Tuning a nanobody against a cupin type-2 domain-containing protein

The target is a cupin type-2 domain-containing protein from Actinomycetes: MAGESPVRGVVAHKSLPNRSPAHGCAENSVFPWPEAGLPPFGAMNCCIAAGARSDPDSHNQDEVAFVYRGSGELLTGSERTALRAGDMIFLPRNVEHVFSNTGATEDLAFFSVWWPRIEPPNLP

The starting nanobody, numbered sequentially along its chain, is: EVQLVESGGGLVQAGGSLGLSCSASGLNFDDAKMGWYRQAPGKQREFVARIDEDGKPVYADTVKGRFTISRDNAKNTVYLQMNSLKPEDTAVYYCSSSVGKDYEYWGQGTLVTVSS

Here is the predicted structure of the unmutated complex.
Amino acid sequence: MAGESPVRGVVAHKSLPNRSPAHGCAENSVFPWPEAGLPPFGAMNCCIAAGARSDPDSHNQDEVAFVYRGSGELLTGSERTALRAGDMIFLPRNVEHVFSNTGATEDLAFFSVWWPRIEPPNLP
Amino acid sequence: EVQLVESGGGLVQAGGSLGLSCSASGLNFDDAKMGWYRQAPGKQREFVARIDEDGKPVYADTVKGRFTISRDNAKNTVYLQMNSLKPEDTAVYYCSSSVGKDYEYWGQGTLVTVSS
């Protein structure tokens, strides 16, 4: 029986990496996985509770986000963009953004991919 | 290993001022966004301020106009000057560092108590 292999494998990964929740949302990093290694991009699931918003964020990496549950707003500069499930968002690098869940009951949930993935910092 | 060490916390009267600092080691400070968060007892940690690699600050609405974040890249240090302090500013203040979207680091925290 072919199992998961170091080169390629199919996996359904349900456990969540422990990462600080200080950005106003629950975050689940996708990589690394043994079956996929460390690809040249990062990816994350994010959930924002009803009435909450993410911290302001910006990074020198491009990002695409896919809203798969709920609705809300994306705040970029002076712009407010309505979000709903099924929407895709491209965030150019260095654009400050906030995801805001203005709803009463449902999480705003999205899956993000950003590139390039940054190597871990080293001690000087 | 990345280390963030806060200092400057203490007890201050409402209306007073206090300056916090955070020394960073084990990362390329010039490439990092540095920030401050706070956590009051029984509450979730909340964003206070962040300063990007080029020195551009962002503040939470609750502190805008009262707090100032700054950085000294030569000393690998970020500062938070807190003026016009209120009892609701009482919290443990945490230094944070973000290197891109991939890495995030936290200090141990320093307690600020604002008496009424």
């Amino acid at each position: 029986m072919a199992g998961e292999s170091p080169v390629r494998g199919v996996v359904a990964h349900k456990s969540l990496p422990n990462r600080s929740p200080a950005h106003g949302c629950a975050e689940n990093s996708v990589f690394p996985w043994p079956e996929a290694g460390l690809p040249p991009f990062g990816a994350m699931n994010c959930c924002i509770a009803a009435g909450a918003r993410s911290d302001p964020d910006s990074h020198n990496q491009d990002e695409v986000a896919f809203v798969y549950r709920g609705s809300g707003e994306l705040l970029t500069g002076s712009e407010r963009t309505a979000l709903r499930a099924g929407d895709m968002i491209f965030l150019p690098r260095n654009v400050e953004h906030v995801f805001s869940n203005t709803g009463a009951t449902e999480d705003l949930a999205f899956f993000s991919v950003w590139w390039p993935r940054i190597e871990p910092p080293n001690l000087p | 290993e990345v280390q963030l060490v806060e200092s400057g916390g203490g007890l201050v009267q409402a209306g007073g001022s206090l300056g916090l600092s955070c020394s960073a080691s084990g990362l390329n400070f010039d490439d990092a966004k540095m920030g401050w968060y706070r956590q009051a007892p029984g509450k979730q940690r909340e964003f206070v301020a962040r300063i990007d690699e080029d020195g551009k600050p962002v503040y939470a609405d609750t502190v805008k106009g009262r707090f100032t974040i700054s950085r000294d890249n030569a000393k690998n240090t970020v500062y938070l000057q807190m003026n016009s302090l209120k009892p609701e500013d009482t919290a443990v203040y945490y230094c944070s560092s973000s290197v891109g979207k991939d890495y995030e680091y936290w200090g141990q925290g320093t307690l600020v108590t604002v008496s009424s």

All structures and binding outcomes here are computer predictions, not measurements.

What happens when D102L and E104L replace two acids in the binder's CDR3 with leucine? Computed binding drops sharply. In the starting design, Asp102 hydrogen-bonds to the target's Gln61, Trp114 and Ile118 backbone, while Glu104 hydrogen-bonds to target His23. Leucine side chains can make none of these bonds, a plausible cause, though the variant cannot be placed reliably on the target.

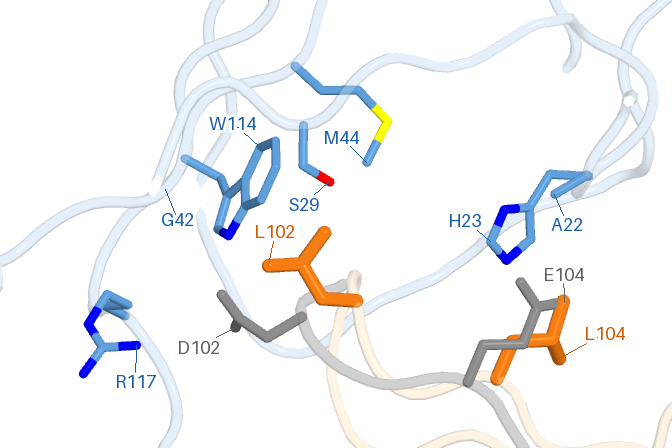
D102L and E104L near target His23, Trp114 and Arg117, with old side chains gray, new ones orange and target residues blue. In every panel, a dashed line is a polar contact in that particular model; the description keeps to bonds found in a majority of the models.

What if D102L is paired with E104F? This design scores below the start, though less severely. Phenylalanine might suit target His23 better than leucine does, but the polar bonds are still forfeited, and there is no dependable structure to check.

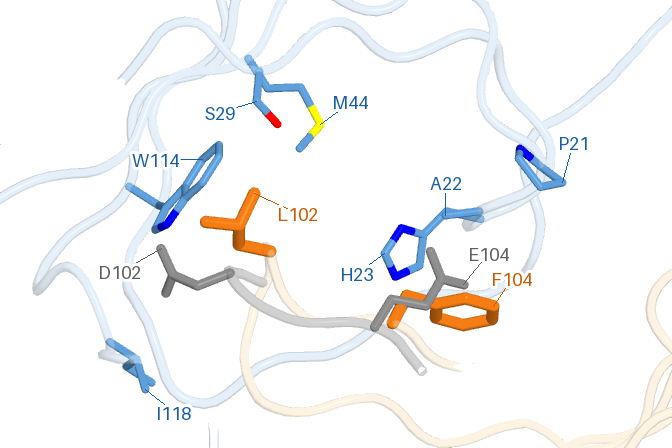
D102L and E104F beside target His23, Met44 and Trp114.

How does CDR2 respond to G55L and V58T? Computed binding stays about level, and the start remains the current lead. Binder position 55 has no lasting contact either way, and threonine, similar in shape to valine, rests against target Pro56 as Val58 does.

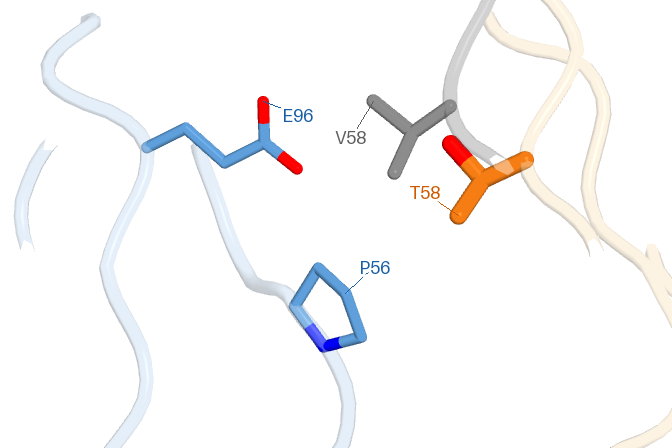
V58T with target Pro56 and Glu96.

What do D102Y and Y105L do in CDR3? They are expected to hurt badly, and the binding geometry becomes uncertain. A bulky ring probably cannot reproduce Asp102's hydrogen bonds, and leucine may not replace Tyr105's contact with target Pro121. Either change could be responsible.

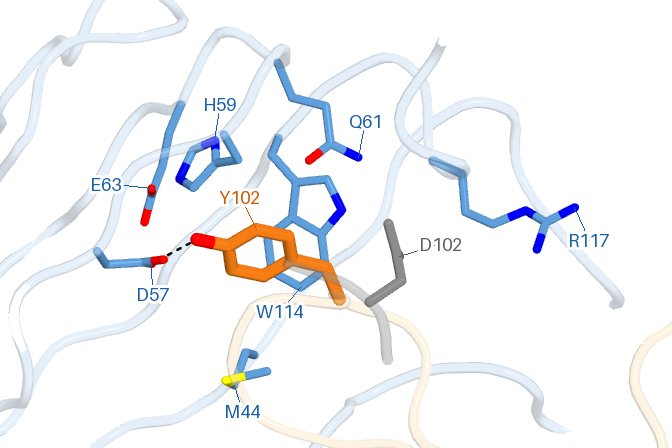
D102Y among target Gln61, Trp114 and Arg117.

How does a design with R50T in CDR2 and Y103S in CDR3 fare? It scores far below the current lead. There, Arg50 forms a salt bridge with target Glu96 and bonds to the Pro56 backbone, while Tyr103 lies along the target loop from Ile118 to Pro121. The short replacements probably cannot reach as far, although their placement is unresolved.

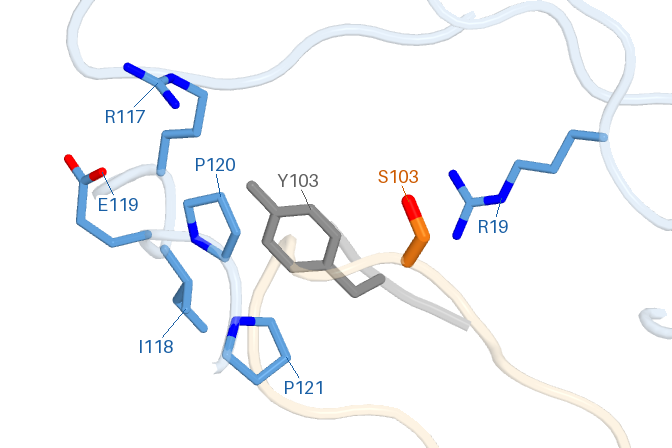
Y103S laid onto the earlier design's pose, beside target Ile118 to Pro121.

And L27T in CDR1 together with Y103G? Computed binding goes far down, leaving no trustworthy arrangement. Binder Leu27 and Tyr103 both lean on target Pro121, so shrinking one and deleting the other's side chain likely strips nonpolar cover from that proline.

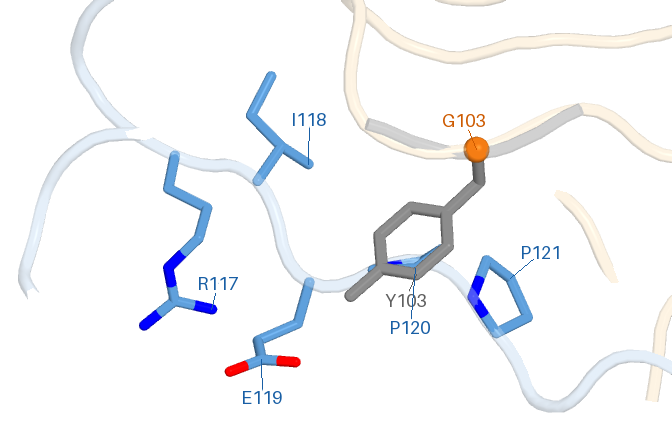
Y103G alongside target Arg117 to Pro121.

What comes of giving two glycines side chains, with G26K in CDR1 and G100M in CDR3? The predicted loss is large. Gly26 only grazes the target's tail, Pro121 to Pro124, and Gly100 brushes target His59, Gln61 and Ile118. Such faint contacts do not explain the result, and the variant has no settled position. Crowding or lost backbone flexibility is possible.

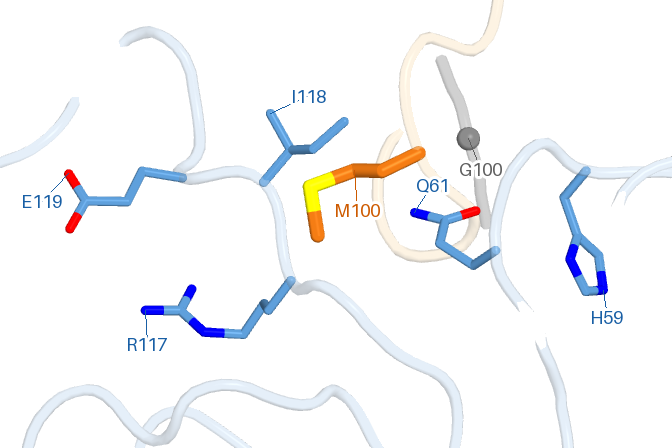
G100M near target His59, Gln61 and Ile118.

Does combining G100S with Y103R alter the picture? This design also lands far below the current lead, with no reliable fit. Arginine is long but lacks the ring that Tyr103 sets against the target's prolines, and even serine may restrict the binder's loop at position 100.

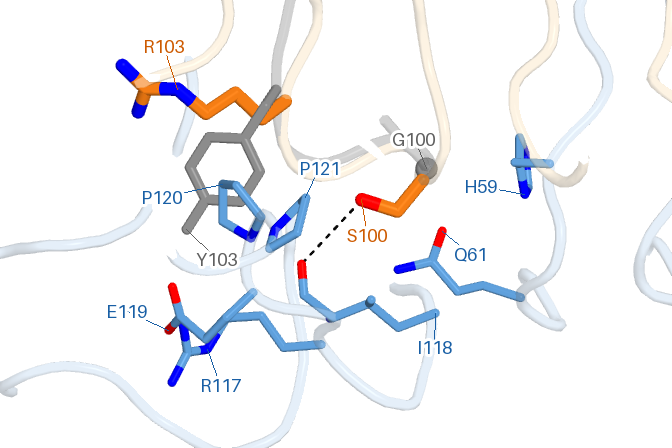
G100S and Y103R with target Gln61, Ile118 and Pro121.

What about N28D in CDR1 with E104K in CDR3? Computed binding goes up greatly, and this design becomes the current lead, carrying both changes forward. Glu104 hydrogen-bonds to target His23 but sits near the like-charged target Glu27. Lys104 gives up that bond while still touching His23, and binder Lys33 loses its bond to the target's Ser58 backbone.

Relief of charge repulsion is a reasonable inference. Leucine and phenylalanine also remove the acid, but their companion D102L may mask any benefit. Binder position 28 makes no stable contact before or after, yet its share cannot be separated.

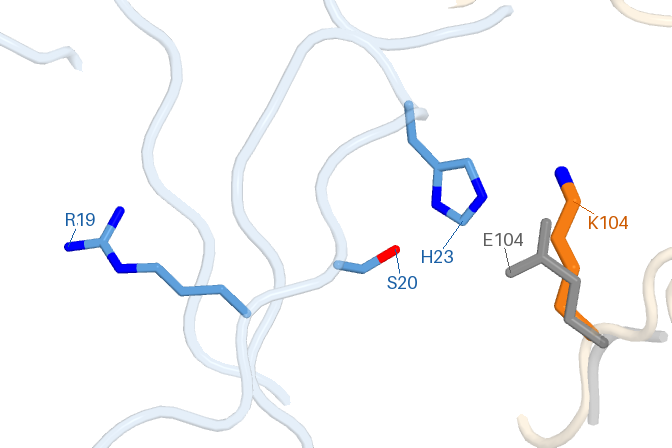
E104K beside target Arg19, Ser20 and His23.

Building on that design, what do G100F and Y103F bring? A steep fall in computed binding follows. Phe100 gains contact with target Asn60, Gln61 and Ile118, while Phe103 keeps the ring contacts but loses the hydrogen bond to the Ile118 backbone. The binder also shifts, parting its Leu27 from target Pro121 and its framework Tyr37 from target Asp55. New contact in one place seems to cost fit elsewhere.

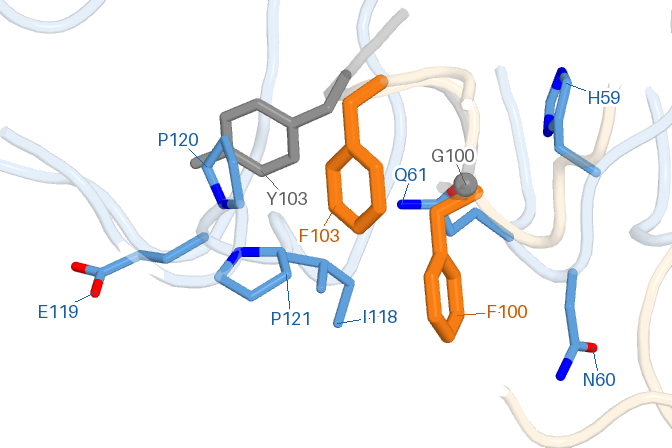
G100F and Y103F amid target Asn60, Gln61, Ile118 and Pro120.

How do L27I and D102K compare with the current lead? They score far below it, and no convincing complex emerges. Isoleucine keeps the binder nonpolar near target Pro121, whereas lysine reverses Asp102's charge and cannot accept its hydrogen bonds. That makes D102K the likelier cause, without proving it.

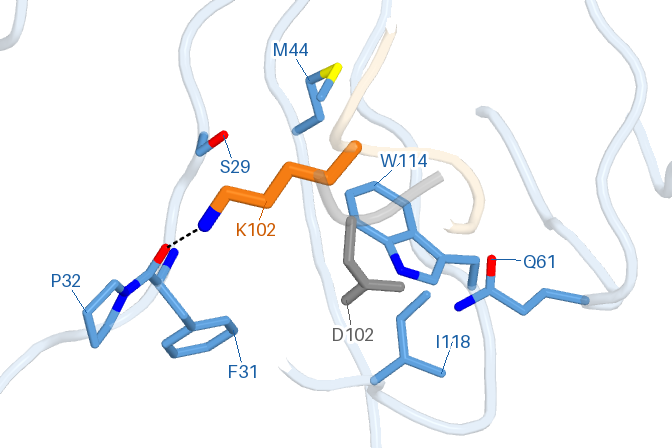
D102K near target Gln61, Trp114 and Ile118.

What is the effect of the conservative CDR3 pair K101R and Y103F? Computed binding goes down. In the current lead, Lys101 forms salt bridges with target Asp57 and Glu63. Arg101 pairs with target Glu27 and Glu63 instead, while staying against His59 and Trp114. Phe103 again lacks the hydroxyl for bonding to target Ile118. Either difference may matter.

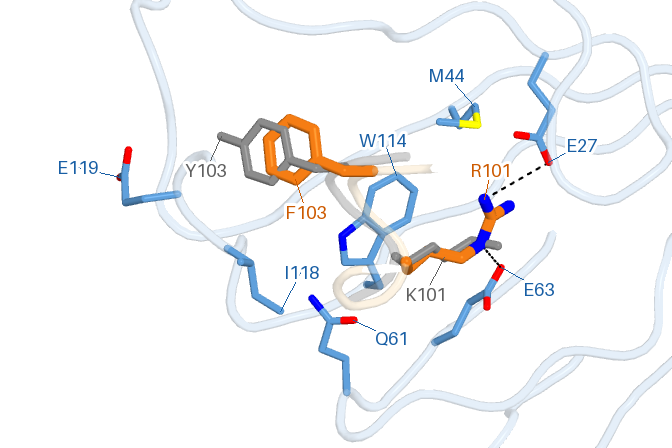
K101R and Y103F with target Glu27, Glu63, Trp114 and Ile118.

Where do D102S and Y103K leave the design? Far below the current lead, with its placement in doubt. Serine is polar but probably too short to span Asp102's partners, and lysine offers no flat face to the target's proline-rich loop.

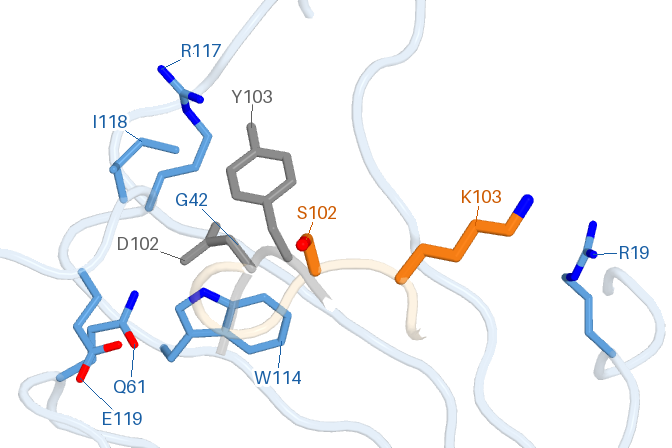
D102S and Y103K near target Gln61, Trp114 and Glu119.

What follows from G26L and A32V in CDR1? They are expected to help, and both join the current lead. Where Gly26 only skims the target, Leu26 rests against Pro121. Binder Leu27 moves from Pro121 to target Asn122, and framework Val2 picks up target Leu123, although Tyr103 loses its bond and contact with target Ile118. Broader coverage of the tail may explain the gain. Val32 has no consistent target contact, but could act indirectly.

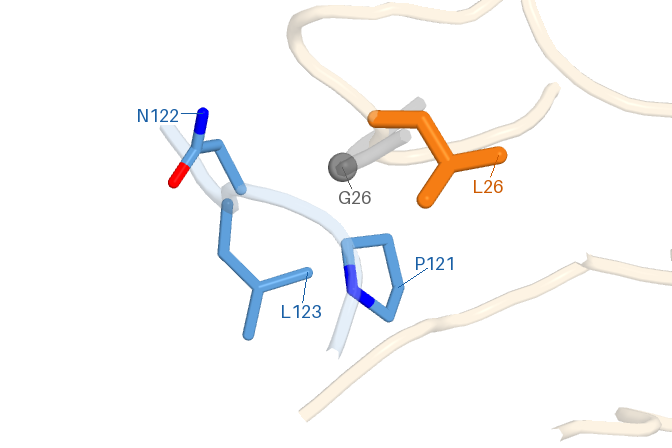
G26L beside target Pro121, Asn122 and Leu123.

How does this lead take K101E and Y105L? Its computed binding declines. Glu101 keeps the backbone bond to target Gln61 and the contacts with His59 and Trp114, but puts negative charge beside target Asp57 and Glu63. Leu105 loses tyrosine's contact with target Pro121, and binder Leu26 lets go of it too. Repulsion and lost packing could both contribute.

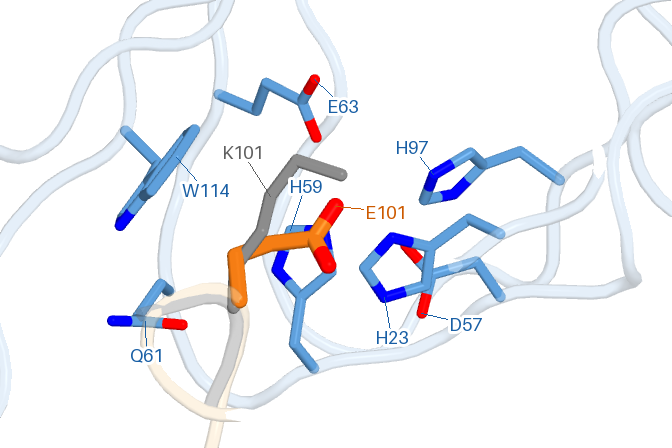
K101E among target Asp57, His59, Glu63 and Trp114.

What if R50K accompanies D102Y? The pair is expected to hurt greatly, and its contacts cannot be read with confidence. Lysine keeps Arg50's charge but may not reach both target Glu96 and the Pro56 backbone, while tyrosine probably disrupts the bonds made by Asp102.

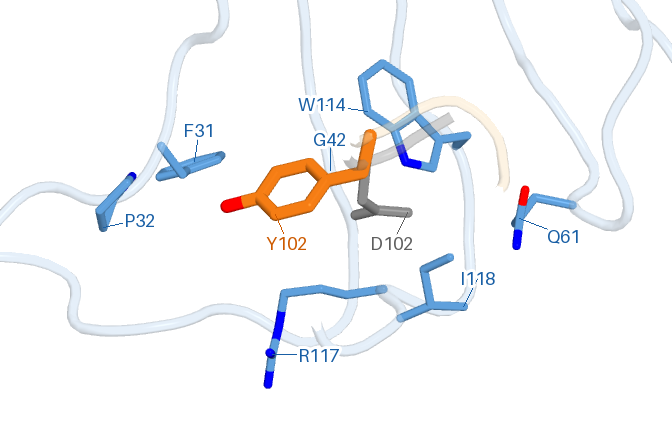
D102Y with target Phe31, Gln61, Trp114 and Ile118.

The best design overall carries G26L, N28D, A32V and E104K, and scores far above the start, with a moderately confident predicted interface: EVQLVESGGGLVQAGGSLGLSCSASLLDFDDVKMGWYRQAPGKQREFVARIDEDGKPVYADTVKGRFTISRDNAKNTVYLQMNSLKPEDTAVYYCSSSVGKDYKYWGQGTLVTVSS

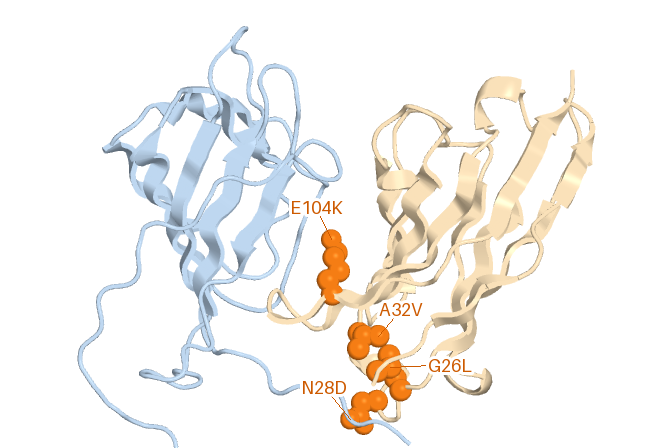
The whole final complex, target pale blue and binder pale orange, with side chains that differ from the start as orange spheres.

So what does this target want from a binder? Since the changes come in pairs, preferences at single positions are inferences. The predictions favor a polar core in CDR3, with Lys101 facing target Asp57 and Glu63, and Asp102 bonding to target Gln61, Trp114 and Ile118. Every design that replaces Asp102 scores lower. At binder position 104, lysine appears preferable to an acid, perhaps simply by removing repulsion, as it is not among the final contacts.

Along the target's tail, the predictions favor nonpolar and aromatic side chains: binder Leu26, Val99 and Tyr105 against Pro121, Tyr103 against Glu119 and Pro120, and Leu27 along Asn122 to Pro124. Binder Asp28 also hydrogen-bonds to target Asn122 in the final model. Elsewhere, the binder's aromatic Tyr37 and Phe47 cover target Asp55 and Pro56, and its Arg50 pairs with target Glu96.

The predictions argue against adding a side chain at binder Gly100, putting an acid at 101, or replacing Arg50, Asp102, Tyr103 or Tyr105.